The target was a CBS domain-containing protein from Desulfobacterales, possibly just one domain of it: MESCKVKTVLMPFSSGVSLDYAVTPEDRLTHAVQLMLLYGINRIAVVKNGHPMGIVRLDDALEKLGLKKYV

The starting binder was a nanobody: EVQLVESGGGLVQPGGSLRLSCAASGRIFSLGGMGWYRQAPGKGRELVAGILVSVDFAGYADSVKGRFTISRDNAKNTLYLQMNSLRPEDTAVYYCAFRKKFADSSSESSYDYWGQGTLVTVSS

Predicted structure:
């Protein structure tokens, strides 16, 4: 949960996602969530060595961490 | 609809502390988010912190990380910003904002509701 890495929920890269806010596959998934919460965004870019690898979706990250809720 | 009223601003010396409140009226949706922004004199509006209303996680700008903390009182429908170790550069009008849903891509202009702002002055 807290030890989950970004790579566990990696999705294919989307051309609409900004590279100004990026994480790496080895970053903690909680870090990606905190950035998405700060910026109010549903998706964040995943980059390794300057190369776009994919994205993480906020909903998928919350579900993986056991934080997704029903409404 | 949501209405937001900030309070708790004031004059404080460097190193001091202040707690801002954002009282929300109306229904806060579980998918919605809240944020704190600030605008220093002659500067643009700057992102300070953000949360998802239903999740006990928060993101903080690097400039305030470790000094500022968001907390909630659900009974009072109020969001707090605890500001510790205040510095002159924290001087700004602080705004609370609410969004019904997060953006598909980054956008700072997508908040649905804004408070009126509360002035924080950090000076000797």
């Amino acid at each position: 949960m807290e030890s989950c890495k970004v790579k566990t929920v990696l999705m294919p890269f989307s051309s609409g996602v900004s590279l100004d806010y990026a994480v790496t596959p080895e970053d903690r998934l909680t870090h990606a969530v905190q950035l998405m919460l700060l910026y109010g965004i549903n998706r964040i870019a995943v980059v390794k060595n300057g190369h776009p690898m994919g994205i993480v979706r906020l909903d998928d990250a919350l579900e993986k961490l056991g934080l997704k809720k029903y409404v | 609809e949501v209405q937001l009223v900030e309070s708790g601003g004031g004059l404080v010396q460097p190193g001091g502390s202040l707690r801002l409140s954002c009282a929300a009226s109306g229904r806060i949706f579980s998918l919605g988010g809240m944020g704190w922004y600030r605008q220093a004199p002659g500067k643009g509006r700057e992102l300070v912190a953000g949360i998802l209303v239903s999740v006990d996680f928060a993101g903080y700008a690097d400039s305030v990380k470790g000094r500022f903390t968001i907390s909630r009182d659900n009974a009072k429908n109020t969001l707090y910003l605890q500001m510790n170790s205040l510095r002159p550069e924290d001087t700004a009008v602080y705004y609370c904002a609410f969004r019904k849903k997060f953006a598909d891509s980054s956008s700072e202009s997508s908040y649905d509701y804004w408070g009126q702002g509360t002035l924080v002055t950090v000076s000797s």

The site was a largely hydrophobic helical surface (V33, L37, L38, Y39, L62, L67) beside a loop running from G40 to N42. The nanobody's CDR2 and framework L47 lay against the helices, while CDR3 hydrogen-bonded along the loop and set F102 among the target's L37, G40, I41 and L58. Numbering is sequential along each chain, with no antibody scheme applied.

Every structure and outcome here was computed, and none was measured. Each step made replacements in the incumbent, the best design up to that point.

## Step 1: L52→Y

Predicted binding after L52→Y was weaker. This CDR2 leucine had only grazed the target's L37 and L62, and the tyrosine variant could not be placed with confidence. A broad, rigid ring may have fitted that space poorly, so leucine stayed.

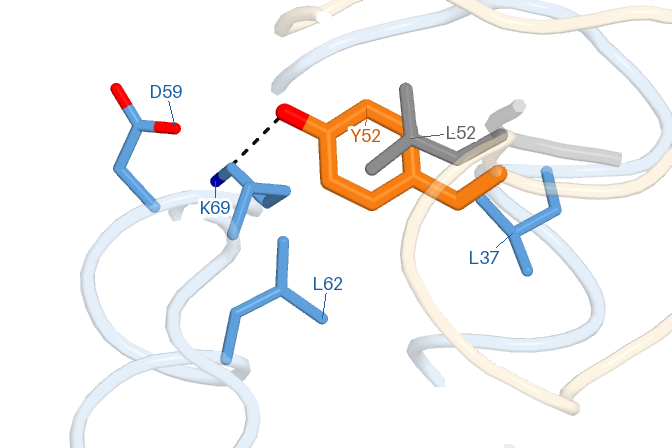
L52→Y near the target's L37, D59, L62 and K69, with the old side chain gray, the new one orange and target residues blue. In every panel, a dashed line is a polar contact in that particular model; the description keeps to bonds found in a majority of the models.

## Step 2: S54→L

Once S54→L was introduced, the modelled interaction weakened. The CDR2 serine had rested against the target's K69, whereas leucine gave no reliable pose. A larger, greasy side chain was perhaps unsuited to a spot beside a charged lysine.

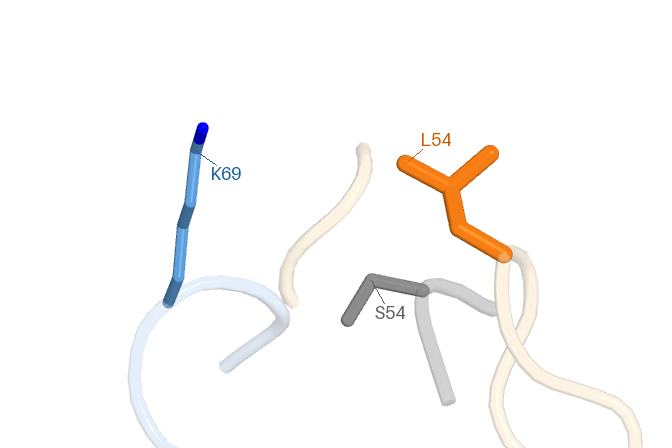
S54→L beside the target's K69.

## Step 3: G50→A and F102→I

With G50→A and F102→I, the binder was predicted to bind much worse. G50 in CDR2 had sat just within reach of the target's L37 and L38, while F102 had filled the hydrophobic patch by the loop and bonded to N42 through its backbone. No convincing complex emerged. Either crowding by the new methyl group or loss of the ring could have been responsible.

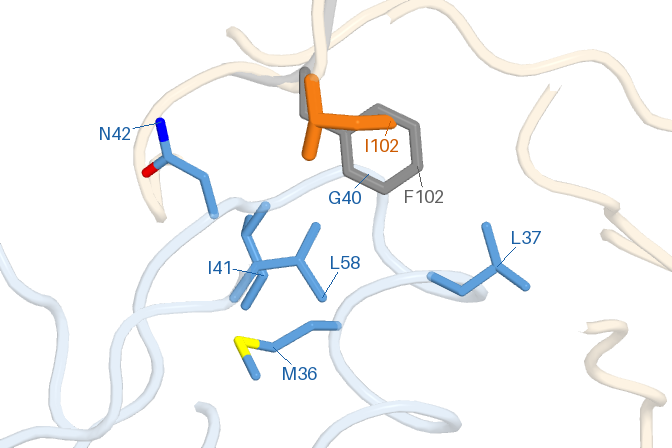
F102→I among the target's M36, L37, G40, I41, N42 and L58.

## Step 4: L52→M and G59→F

Computed binding after L52→M and G59→F was far weaker, and the pose was uncertain. Both CDR2 residues had made only glancing contact, G59 with the target's Q34, L37 and L38. Methionine is close to leucine in size, so I suspected the ring added so near the helix, although the pair was not separated.

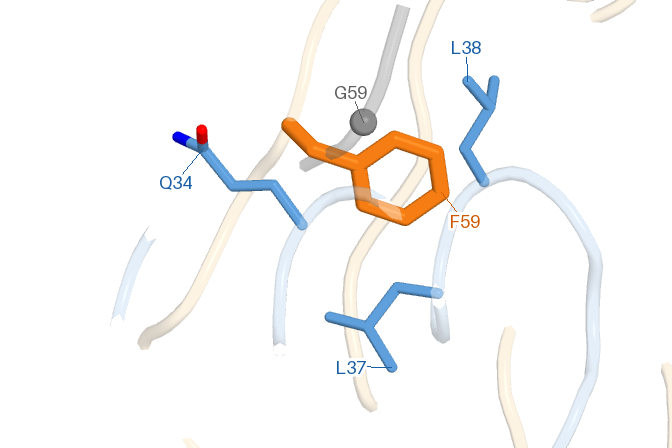
G59→F facing the target's Q34, L37 and L38.

## Step 5: S30→G and K100→E

Once S30→G and K100→E were introduced, the predicted interaction weakened. In CDR1, serine had brushed the target's Y70 and V71, and glycine reached only Y70. Neither residue at CDR3 position 100 touched the target steadily, and F102 even gained packing on the target's N42. These small shifts did not explain the decline.

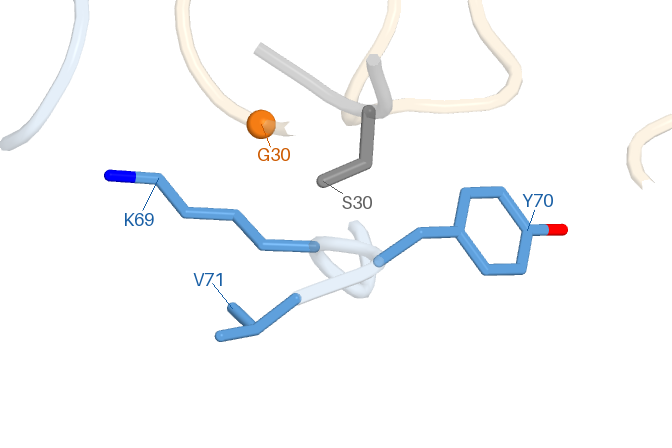
S30→G near the target's K69, Y70 and V71.

## Step 6: S106→M

With S106→M, the binder was expected to bind better, and this variant became the incumbent. The CDR3 serine had packed against the target's Y21 alone, while methionine reached Y39 too. A flexible, sulfur-containing chain sits well against aromatic rings, which plausibly outweighed the loss of contact between the binder's V55 and the target's L67.

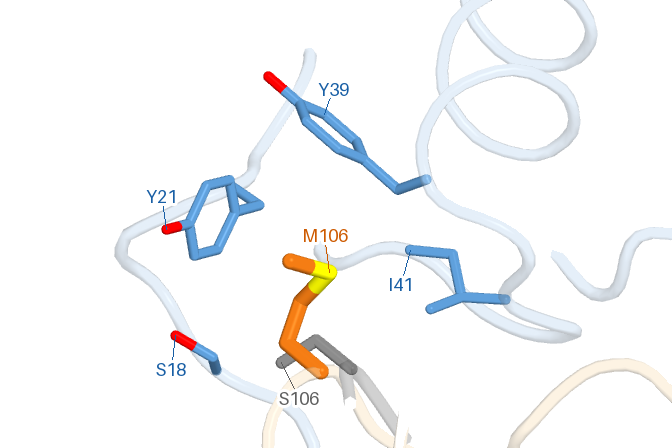
S106→M among the target's S18, Y21, Y39 and I41.

## Step 7: D104→T

Predicted binding after D104→T was about the same. The CDR3 aspartate had hydrogen-bonded to the target's N42 and, through its backbone, to R43. Threonine merely skimmed both, while F102 gained packing on N42. The bonds were apparently either minor or compensated for, and aspartate was retained.

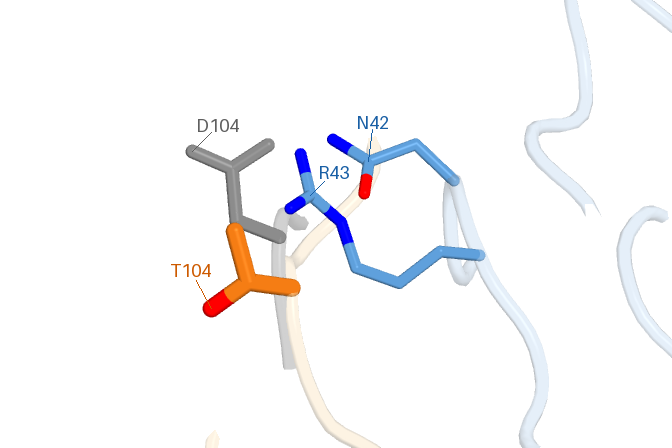
D104→T next to the target's N42 and R43.

## Step 8: G50→F, F57→T, A58→M and A103→Q

Once G50→F, F57→T, A58→M and A103→Q were introduced, the modelled interaction weakened sharply, leaving no dependable pose. F57 had covered the target's T30, V33, Q34, L37 and L67, G50 and A58 had lightly touched the same face, and A103 had paired its backbone with the target's G40 and N42. Three small residues grew while a large one shrank, so the damage could not be assigned to any one.

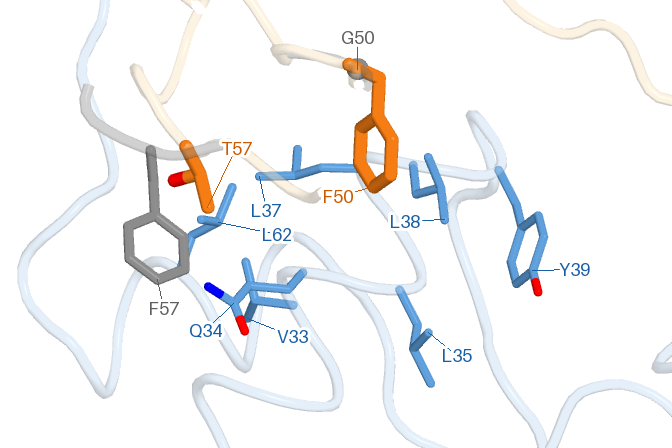
F57→T and G50→F, laid onto the incumbent's pose, near the target's V33, Q34, L37, L38 and L62.

## Step 9: K101→S and M106→D

With K101→S and M106→D, the binder was predicted to bind worse. CDR3 position 101 made no consistent contact either way. Aspartate at 106 hydrogen-bonded to the target's Y21 and still packed against it, but gave up Y39, and framework L47 lost the target's L38. A charge between the tyrosines may have been a poor trade, though K101→S could have contributed.

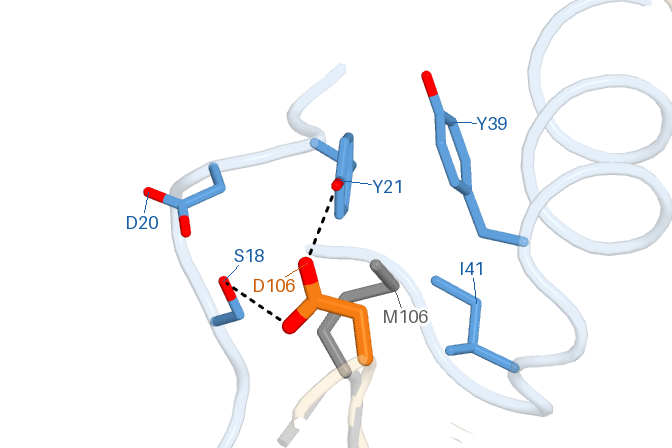
M106→D among the target's S18, D20, Y21, Y39 and I41.

## Step 10: G50→I and S105→V

Computed binding after G50→I and S105→V was much weaker, with no trustworthy pose. S105 in CDR3 had only skirted the target's G16 and I41. As in steps 3 and 8, giving position 50 a side chain accompanied a steep decline, suggesting little room against the target's L37 and L38, although it was never changed alone.

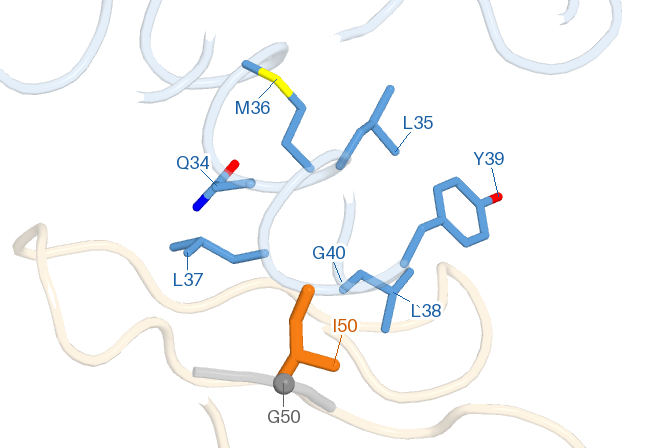
G50→I, laid onto the incumbent's pose, beside the target's helix and loop from Q34 to G40.

## Step 11: V55→L, D56→S, F57→L and A103→G

Once V55→L, D56→S, F57→L and A103→G were introduced, the predicted interaction weakened. L55 added the target's L67 to valine's contact with L62, but L57 let go of T30 and L67, and S56 lost aspartate's faint contact with K69. G103 kept the backbone pairing with the target's G40 and N42 but dropped a further bond to N42, against which F102 now packed. Thinner helix coverage or a floppier CDR3 might have been the cost.

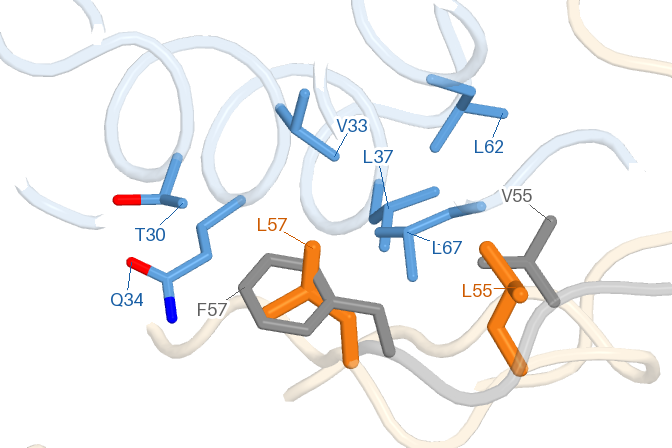
F57→L and V55→L against the target's T30, V33, Q34, L37, L62 and L67.

## Step 12: L31→G, S54→G, F57→L and A103→S

With L31→G, S54→G, F57→L and A103→S, the binder was expected to bind better, and all were carried forward. Position 31 in CDR1 stayed clear of the target, and G54 gave up a marginal contact with K69. This time L57 held the target's V33, Q34, L37 and L67, missing only T30, while S103 preserved alanine's backbone bonds. The binder's R99 lost a hydrogen bond to the target's G40 backbone. The contacts did not account for the gain, but leucine was evidently acceptable at 57.

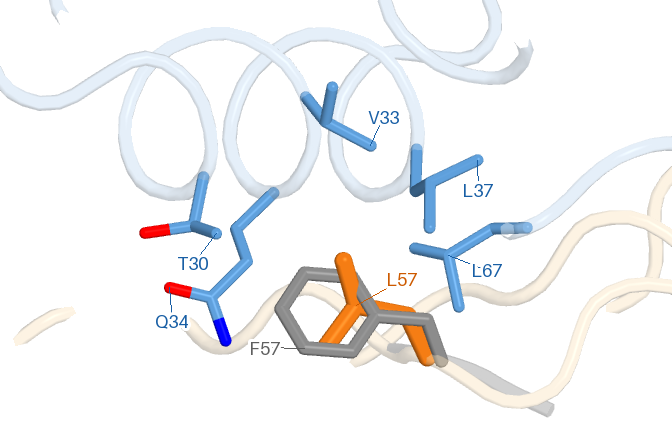
F57→L against the target's T30, V33, Q34, L37 and L67.

## Step 13: R99→K and F102→S

Predicted binding after R99→K and F102→S was far weaker, and the binder found no settled pose. R99 had lain against the target's G40, and F102 against L37, G40, I41 and L58. Lysine kept the charge, whereas serine removed a large hydrophobic surface. Together with step 3, this pointed to the ring, though both steps carried a second replacement.

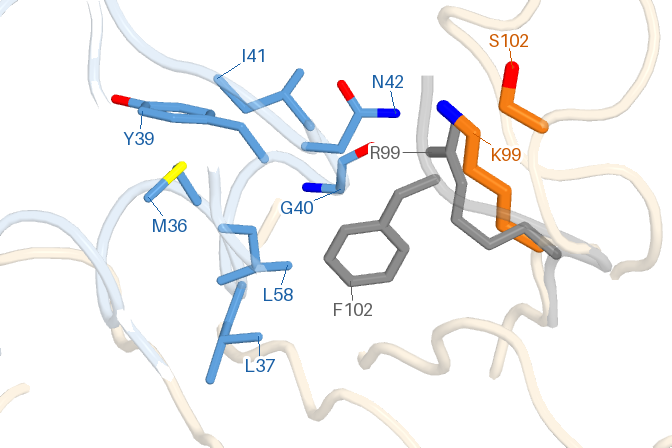
F102→S and R99→K, laid onto the incumbent's pose, near the target's L37, Y39, G40, I41, N42 and L58.

## Step 14: M106→S

Once M106→S was introduced, the modelled interaction persisted roughly unaltered. Methionine had been packing on the target's Y21, Y39 and I41. Serine kept Y21 and turned to S18, packing against it and bonding to its backbone. That polar contact may have offset the lost packing in this background, so the advantage seen in step 6 seemed to depend on context. Methionine remained.

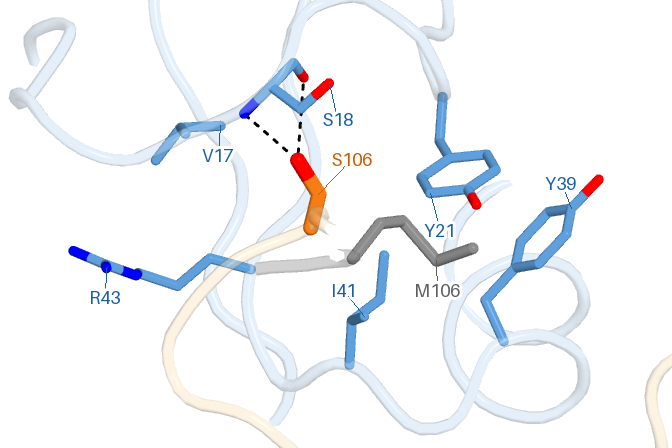
M106→S among the target's V17, S18, Y21, Y39, I41 and R43.

## Step 15: L52→Q and S105→E

With L52→Q and S105→E, the binder was predicted to bind better, giving a new incumbent. Leucine had by then been packing on the target's L37, and glutamine instead lightly touched L37, L58 and L62. E105, like serine, only brushed the target's G16 and I41. The binder's R99 regained its bond to the G40 backbone, which may have helped, but neither replacement made a contact that explained the improvement.

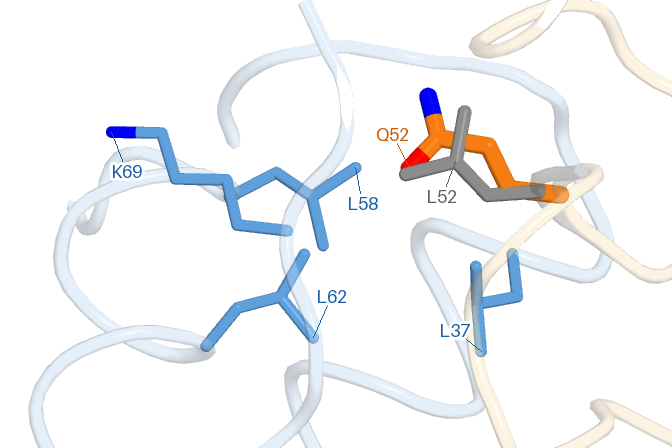
L52→Q near the target's L37, L58, L62 and K69.

## Step 16: G33→N and Q52→M

Computed binding after G33→N and Q52→M was stronger, and both were kept. N33 brought a previously uninvolved CDR1 position to the edge of the target's L37 and G40. M52 packed properly on the target's L58 and L62, as might be expected of an unbranched, nonpolar chain. R99 also bonded to the target's Y39 backbone, and F102 packed on N42. The credit could not be divided, but methionine's fit here strengthened the case against G59→F in step 4.

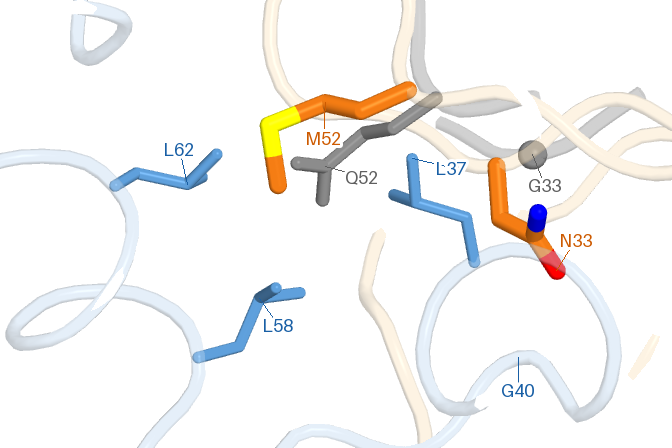
Q52→M and G33→N by the target's L37, G40, L58 and L62.

## Step 17: V55→L

Once V55→L was introduced, the predicted interaction strengthened, and leucine was adopted. Valine had packed on the target's L62 and L67; the longer leucine kept L62 and exchanged L67 for Y70 and V71. The binder's M52 took up the V71 contact that S30 lost, and N33 bonded to the target's L37 backbone. The added reach probably helped, so the decline in step 11 presumably reflected the accompanying replacements or the earlier background.

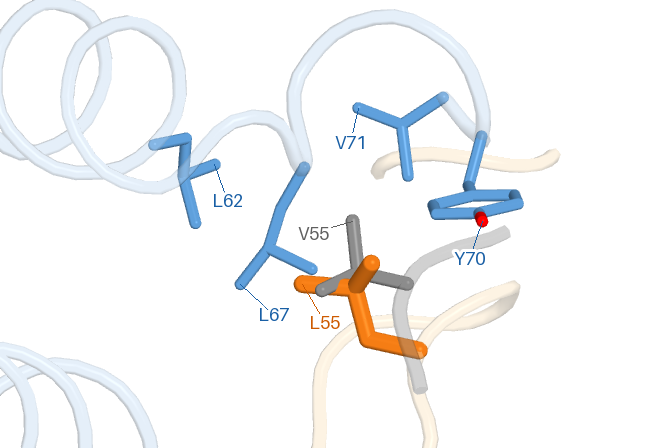
V55→L among the target's L62, L67, Y70 and V71.

## The resulting design

The best design overall came from step 17: EVQLVESGGGLVQPGGSLRLSCAASGRIFSGGNMGWYRQAPGKGRELVAGIMVGLDLAGYADSVKGRFTISRDNAKNTLYLQMNSLRPEDTAVYYCAFRKKFSDEMSESSYDYWGQGTLVTVSS

It carried L31→G, G33→N, L52→M, S54→G, V55→L, F57→L, A103→S, S105→E and S106→M. Its predicted binding was far better than the starting nanobody's, and its interface was modelled with confidence.

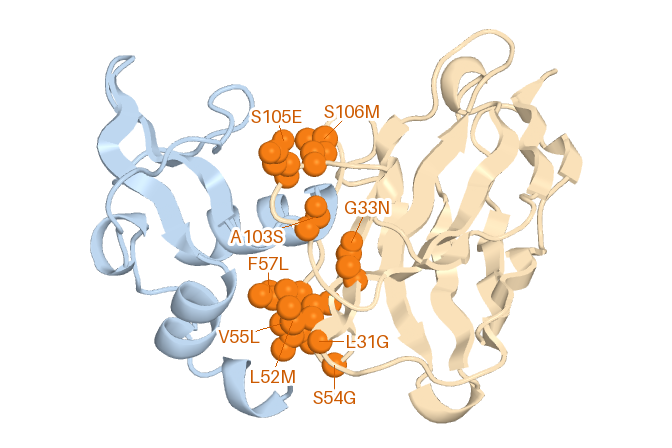
The final complex, with the target pale blue, the binder pale orange and side chains that differ from the start as orange spheres.

## What the target wants

The predictions favored flexible hydrophobic side chains from CDR2 on the helices: M52 on the target's L58, L62 and V71, L55 on L62, Y70 and V71, and L57 on V33 and L37. Framework L47 covered the target's L38 and Y39, and the A58 backbone bonded to Q34.

Around the loop, they favored an aromatic ring at binder position 102, a small residue at 103 pairing its backbone with the target's G40 and N42, and polar side chains, N33 and R99, bonding to the backbone of the target's L37, Y39 and G40. Position 104 tolerated threonine in place of aspartate, and 106, beside the target's Y21, accepted methionine or serine.

They disfavored tyrosine at binder position 52 and leucine at 54. On the less direct evidence of combined replacements, they also argued against any side chain at 50, a ring at 59, aspartate at 106, and giving up F102.